Researcher: How does an antibody grip a site where exposed rings and aliphatic side chains lie among charges of both signs and open stretches of backbone? The target is ABC-three component system middle component 2 from Vibrio, and the binder is an Fv.

Target sequence: MEILANFSNEGVFNTELEAGVRAICVLNEIYPKAIDIDIILKSDYMIVYSSDFNGPESIHQHIPNRKFALDVRYQVVKNGLELMKNFDMVEVVPTSNGLAYRATESVSPYLRLMTSPYSKKLIHNASWVSNLINSEEILNW

Starting Fv: VH: EVQLVQSGAEVKKPGSSVKVSCKASGYTFTEYLIHWVRQAPGQGLEWIGEIFPKDGWTKYNQKFKDRATLTVDKSTSTAYMELSSLRSEDTAVYYCAREGEYYLFNILVVWGQGTLVTVSS VL: DIQMTQSPSSVSASVGDRVTITCKASQSISKNLAWYQQKPGKSPKLLIYKVGNLQSGVPSRFSDSGSGTDFTLTISSLQPEDFATYFCQQALNSPLTFGGGTKVEIK

Backbone model:
Amino acid sequence: MEILANFSNEGVFNTELEAGVRAICVLNEIYPKAIDIDIILKSDYMIVYSSDFNGPESIHQHIPNRKFALDVRYQVVKNGLELMKNFDMVEVVPTSNGLAYRATESVSPYLRLMTSPYSKKLIHNASWVSNLINSEEILNW
Amino acid sequence: EVQLVQSGAEVKKPGSSVKVSCKASGYTFTEYLIHWVRQAPGQGLEWIGEIFPKDGWTKYNQKFKDRATLTVDKSTSTAYMELSSLRSEDTAVYYCAREGEYYLFNILVVWGQGTLVTVSS
Amino acid sequence: DIQMTQSPSSVSASVGDRVTITCKASQSISKNLAWYQQKPGKSPKLLIYKVGNLQSGVPSRFSDSGSGTDFTLTISSLQPEDFATYFCQQALNSPLTFGGGTKVEIK
Repeated sequence: MEILANFSNEGVFNTELEAGVRAICVLNEIYPKAIDIDIILKSDYMIVYSSDFNGPESIHQHIPNRKFALDVRYQVVKNGLELMKNFDMVEVVPTSNGLAYRATESVSPYLRLMTSPYSKKLIHNASWVSNLINSEEILNW
Repeated sequence: EVQLVQSGAEVKKPGSSVKVSCKASGYTFTEYLIHWVRQAPGQGLEWIGEIFPKDGWTKYNQKFKDRATLTVDKSTSTAYMELSSLRSEDTAVYYCAREGEYYLFNILVVWGQGTLVTVSS
Repeated sequence: DIQMTQSPSSVSASVGDRVTITCKASQSISKNLAWYQQKPGKSPKLLIYKVGNLQSGVPSRFSDSGSGTDFTLTISSLQPEDFATYFCQQALNSPLTFGGGTKVEIK
């Protein structure tokens, strides 16, 4: 848990752990809803590059080849979700469309401890993405 | 077959409370949100709130948040709506309804038969 | 809160008529809309959700259209069992809100 709170090295944090933390931020905002990995992948990209979608300030610079970035991010996001499941931050929910993911009760208390400027920007962007999920605008992307 | 069966009609005096039950069957009770909606005689539908039976998470219409309490009993697959400090304008039919599956957020797919609550002095 | 304005409040029609009911949201809800049918003394019954998706068992004479703020429900050829009150509902945000209803009556 302490390792999740320390994101001072930006270049390293495009890792599986960082993707897992971004995922639980979104999942917490939509609780008790569950979403599949394809929506989580889109959410992950939108959180980081939000200004490309007329959203809040982006966390990272724009990557020119968006399609390639999403393919690479799929495995990172999948492994991040597995880490969060192992930390009891995510539960798997079977649906008629396959597997979906929901935040557990452990997420909200954990996120309240995240106070770094990076963490605050991340939570803000996740809140914006949650509105796109609730309006189903994210499905159009 | 998914069913929601509600408790019978009630007659209450102003200032009292009412607790309406909604027994669910035919599905996994803990995996779907239950909503409560009311309809005054000759009027439209008004959303009261929702509850997630797995952990008791709730969200209320701000209009009702100080008087409405939503609870569940997982062992009997039953949801409850309690409304306190009753007034004559609370006279209505109260419905429970189950939310749809994945991506049918806030779509009320299965409805209980309704419970008439009459508040009169 | 998102307000849903429904019109007309009532329609008097004959079997076989085409009936159109409109619903307007106070802000964009994209396609997050549901239509319900309610017969006297009965609970509401879901007809159509998310614009264009008929609930299982709903006859194909029921259809809807719209996106954003303006939506319509159409009954292409009214049948005796269609005399009921119809409600729209926005499904985007809490509190969930409903139109005032449209009562379809037989001439």

Modeller: It has to cover the nonpolar surface while finding partners for the polar groups it takes out of water. All structures and binding outcomes here are computed predictions, not measurements. H: and L: mark the binder's heavy and light chains, residues without a prefix are the target's, and numbering is sequential along each chain. Each mutant is compared with the template, the best design so far.

Researcher: Would H:Phe52Ile hurt how this binder sticks to the target?

Modeller: Yes, it's predicted to hurt badly. H:Phe52, in CDR-H2, rests against Tyr31, Pro32 and Arg102. The mutant has no reliable placement on the target, so its contacts are unknown. My inference is that a branched side chain cannot reproduce the phenyl ring's fit.

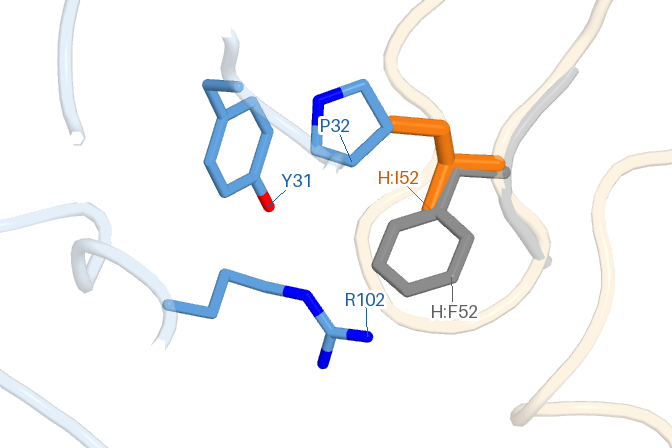
H:Phe52Ile is laid onto the template's pose, with the old side chain gray, the new one orange, and target residues Tyr31, Pro32 and Arg102 blue. Each close-up shows one of several predicted models, with close polar atoms joined by dashes; the description keeps to bonds found in a majority of the models.

Researcher: Is H:Ile107Leu deleterious to binding?

Modeller: No, it is predicted to be neutral. Neither side chain at this CDR-H3 position touches the target consistently, so the interface probably has little to gain or lose. The template keeps isoleucine.

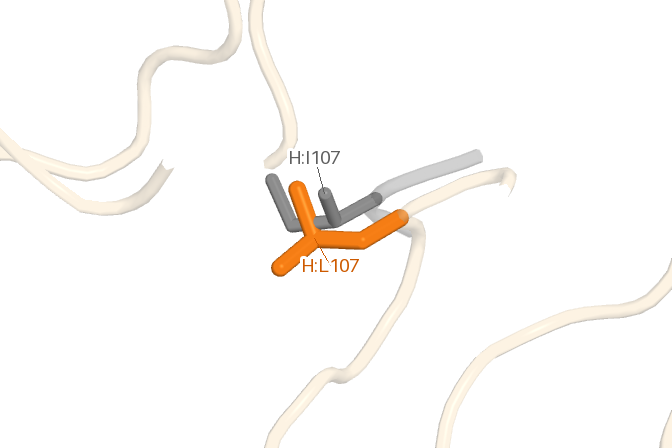
H:Ile107Leu is shown with no target residue near enough to draw.

Researcher: Does the H:Asp55Ser mutant bind less well than the template?

Modeller: No, it is predicted to bind better, and it becomes the template. This CDR-H2 aspartate hydrogen-bonds to Tyr31 but puts a negative charge near Glu105. Serine keeps the hydrogen bond and settles against Glu105. The gain plausibly comes from removing repulsion while retaining a polar partner.

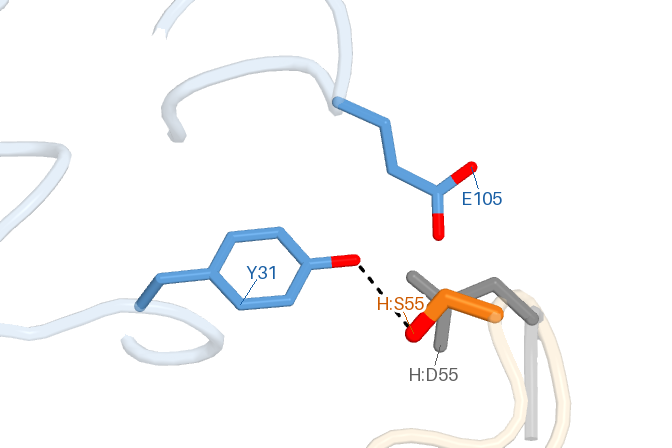
H:Asp55Ser is shown with target residues Tyr31 and Glu105.

Researcher: Can you tell me whether H:Lys54Glu makes this a weaker binder?

Modeller: Yes, a far weaker one in the prediction. H:Lys54, also in CDR-H2, forms a salt bridge with Glu91, despite lying near the positive Arg102. With glutamate, no convincing complex emerges. Losing the bridge probably outweighs any attraction to Arg102, and lysine stays.

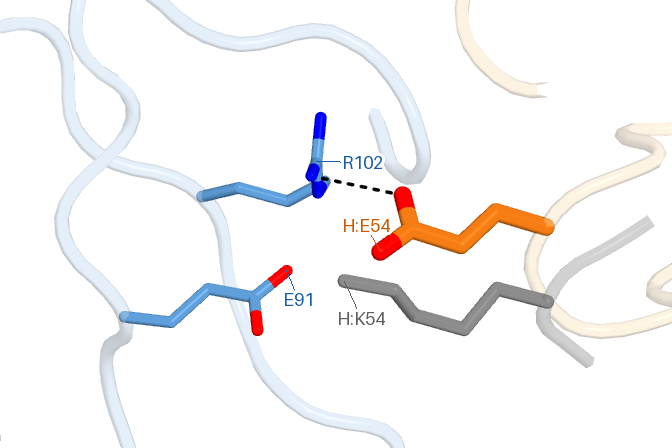
H:Lys54Glu is shown with target residues Glu91 and Arg102.

Researcher: Is H:Leu33Ile a gain-of-affinity replacement?

Modeller: No, predicted affinity is about unchanged. Both isomers touch Pro32 from CDR-H1, suggesting that either shape can supply this nonpolar contact. The template retains leucine.

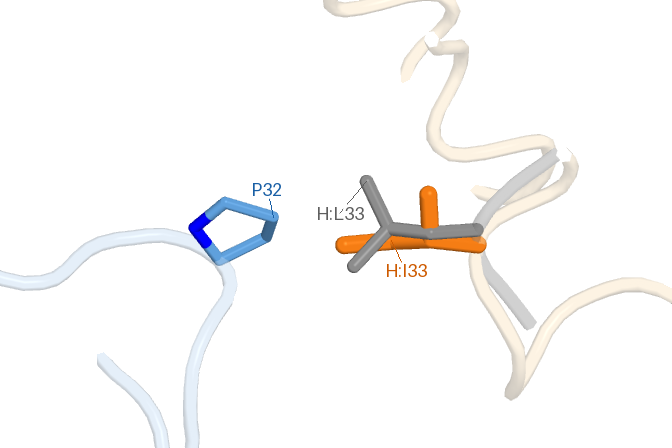
H:Leu33Ile is shown beside target residue Pro32.

Researcher: Would ordering H:Phe52Trp give me a better binder than I have now?

Modeller: No, a much worse binder is expected. Phenylalanine's contacts with Tyr31, Pro32 and Arg102 give way to an uncertain binding arrangement. Aromatic character alone seems insufficient, and the larger indole may not fit the space.

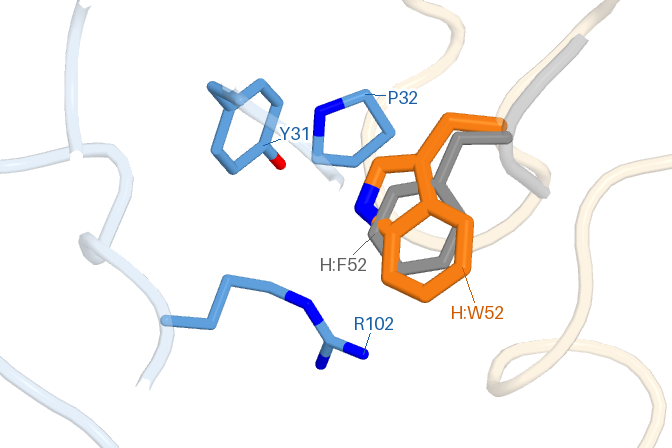
H:Phe52Trp is laid onto the template's pose beside target residues Tyr31, Pro32 and Arg102.

Researcher: Would H:Phe52Asn hurt the binder's hold on the target?

Modeller: Yes, it's predicted to hurt severely, and the mutant cannot be positioned with confidence. A small polar amide presumably cannot stand in for the broad nonpolar face that phenylalanine offers Tyr31, Pro32 and Arg102.

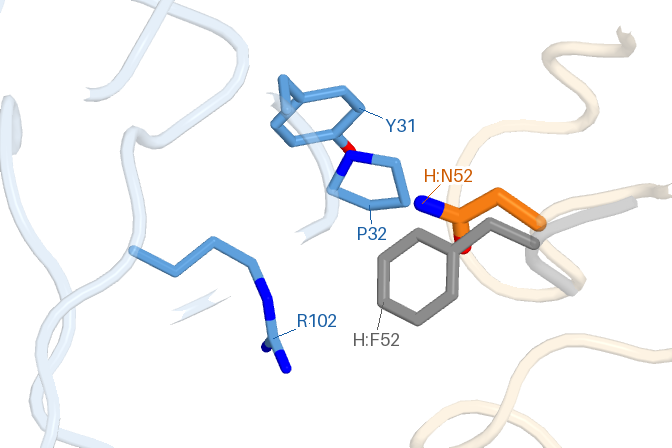
H:Phe52Asn is overlaid on the template's pose with target residues Tyr31, Pro32 and Arg102.

Researcher: Is H:Phe105His deleterious to binding?

Modeller: No, it is modelled as neutral. H:Phe105, in CDR-H3, lies against Lys33, and histidine does likewise. A flat ring can rest along a lysine's methylene groups, and a more polar ring apparently serves here too. With no gain, phenylalanine stays.

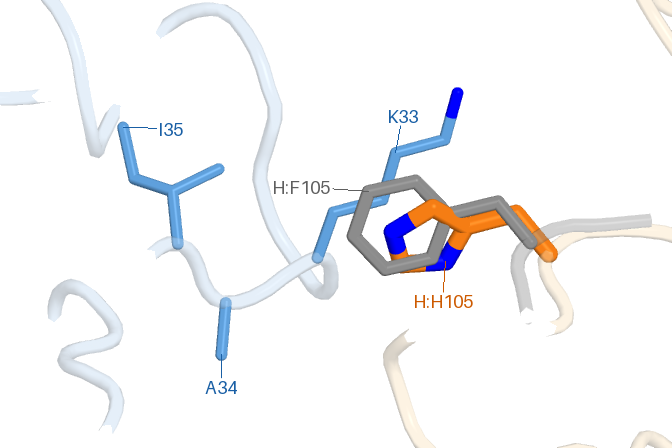
H:Phe105His is shown with target residues Lys33, Ala34 and Ile35.

Researcher: Does the H:Phe105Ile mutant bind less well than the template?

Modeller: Yes, far less well, by prediction. The ring that meets Lys33 is gone, and there is no dependable complex from which to read new contacts. Since histidine is tolerated, I infer that flat shape matters more here than hydrophobicity.

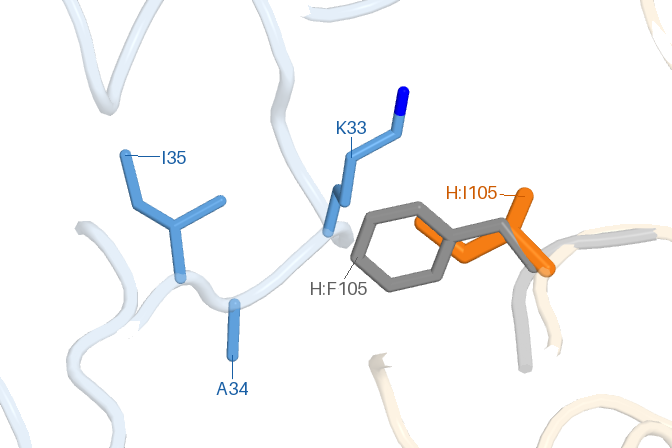
H:Phe105Ile is shown with target residues Lys33, Ala34 and Ile35.

Researcher: I wonder whether H:Trp57Ile makes this a weaker binder.

Modeller: Yes, it is predicted to be weaker. H:Trp57, in CDR-H2, spans Tyr31 and Pro32, whereas isoleucine reaches only Tyr31. Proline rings sit well against aromatic faces, so losing that contact is a likely cause. Tryptophan remains.

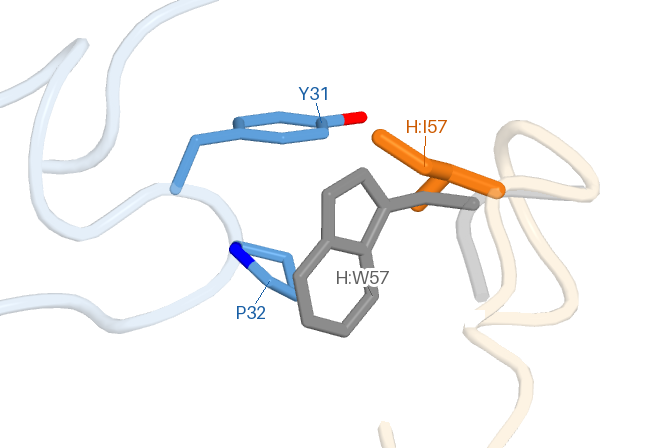
H:Trp57Ile is shown with target residues Tyr31 and Pro32.

Researcher: Is H:Phe52Tyr a gain-of-affinity replacement?

Modeller: No, it sharply reduces predicted affinity. Tyrosine adds only a hydroxyl to the ring that meets Tyr31, Pro32 and Arg102, yet the binder's placement becomes unreliable. The hydroxyl may crowd its neighbours or be buried without a partner, though no contacts establish either explanation.

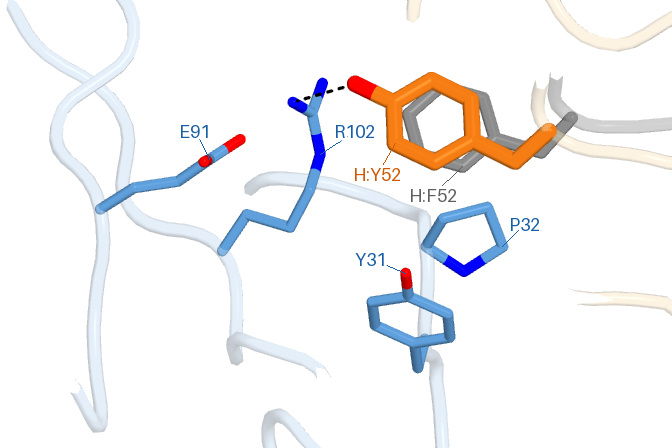
H:Phe52Tyr is shown with target residues Tyr31, Pro32, Glu91 and Arg102.

Researcher: Would ordering H:Lys54Val give me a better binder?

Modeller: No, the prediction is a far worse binder, with no well-defined bound position. Valine removes the positive charge near Arg102, but also the means of pairing with Glu91. That a neutral side chain fares so poorly suggests the salt bridge itself matters.

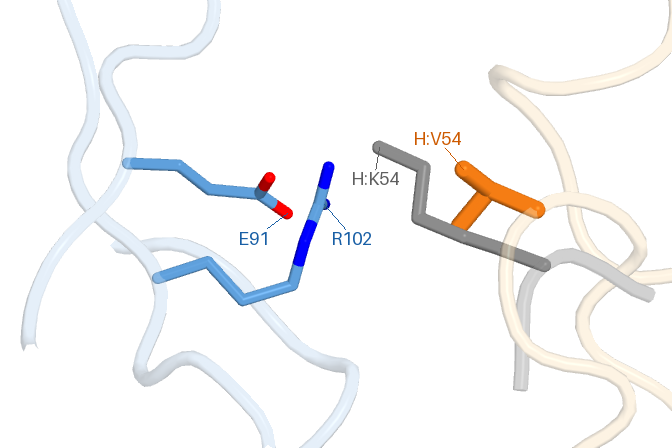
H:Lys54Val is shown with target residues Glu91 and Arg102.

Researcher: Would H:Lys54Asp hurt how the binder sticks?

Modeller: Yes, it's predicted to hurt greatly, again leaving no trustworthy complex. Aspartate cannot replace lysine's bridge to Glu91 and may repel that residue. Like glutamate and valine, it lacks the long reach to a positive charge that this position appears to need.

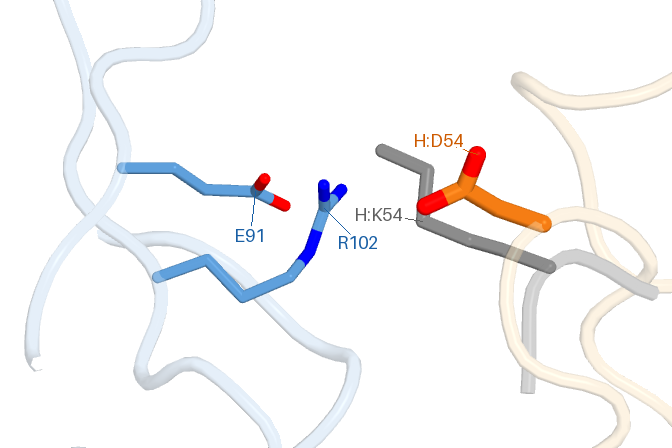
H:Lys54Asp is shown with target residues Glu91 and Arg102.

Researcher: Is L:Asn32Gln deleterious to binding?

Modeller: No, it is predicted to be strongly advantageous, and this mutant becomes the template. L:Asn32, in CDR-L1, hydrogen-bonds to the Ser135 backbone in the starting design, but in the template carrying H:Ser55 it only grazes Ser135 and Glu136. Glutamine makes that backbone hydrogen bond and rests against both residues, probably because its extra methylene brings the amide within easier reach.

Other contacts appear too: L:Ser30 hydrogen-bonds to the Ser135 backbone, H:Tyr102 meets Asn97, and H:Tyr103 meets Ile35. Some of the benefit may therefore come from closer seating of both chains.

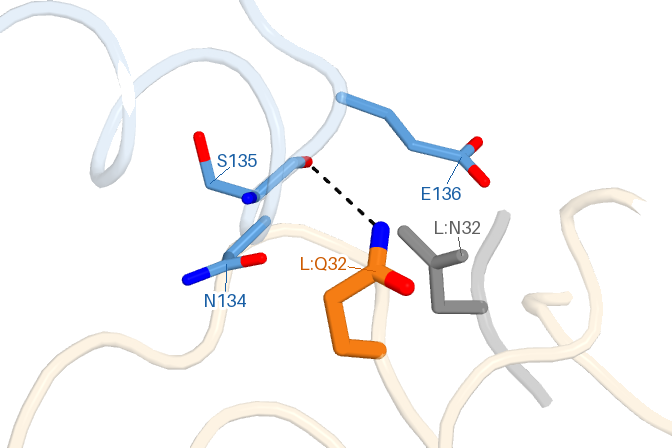
L:Asn32Gln is shown with target residues Asn134, Ser135 and Glu136.

Researcher: Which design is best overall?

Modeller: The one carrying H:Asp55Ser and L:Asn32Gln, which is predicted to bind far better than the starting Fv, with a confidently modelled interface.

Its sequence is: VH: EVQLVQSGAEVKKPGSSVKVSCKASGYTFTEYLIHWVRQAPGQGLEWIGEIFPKSGWTKYNQKFKDRATLTVDKSTSTAYMELSSLRSEDTAVYYCAREGEYYLFNILVVWGQGTLVTVSS VL: DIQMTQSPSSVSASVGDRVTITCKASQSISKQLAWYQQKPGKSPKLLIYKVGNLQSGVPSRFSDSGSGTDFTLTISSLQPEDFATYFCQQALNSPLTFGGGTKVEIK

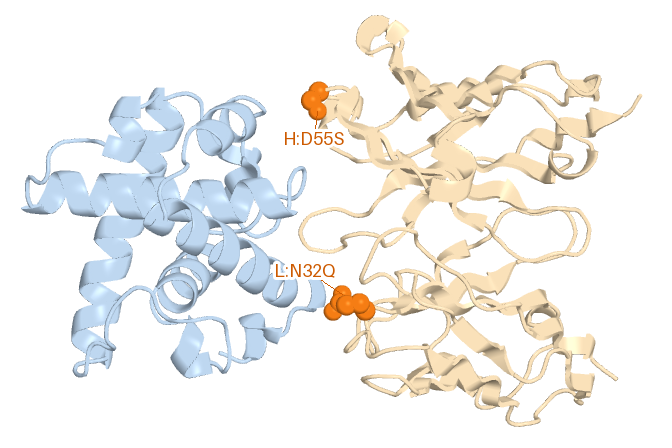
The final complex has the target in pale blue and the binder in pale orange, with the side chains from H:Asp55Ser and L:Asn32Gln as orange spheres.

Researcher: What does this target want from a binder?

Modeller: The predictions favor well-matched rings against the target loop from Tyr31 to Lys33: phenylalanine specifically at H:52, tryptophan's broad face at H:57, and phenylalanine or histidine at H:105. They favor lysine at H:54 to pair with Glu91, and a small neutral polar residue at H:55, where serine ends up hydrogen-bonding to both Tyr31 and Glu105. At L:32, they prefer glutamine's longer reach toward the Ser135 backbone.

The modelled interface also includes salt bridges from H:Glu31 to Arg102 and L:Lys50 to Glu136, hydrogen bonds from H:Glu101 to Ser96, and H:Tyr102 and H:Tyr103 against Ile35, though no mutant tests those positions.

Exchanging leucine and isoleucine at H:33 or H:107 makes little predicted difference. The predictions argue against resizing or adding polarity to H:Phe52, trading the rings at H:57 or H:105 for isoleucine, removing the positive charge at H:54, and leaving an acid beside Glu105.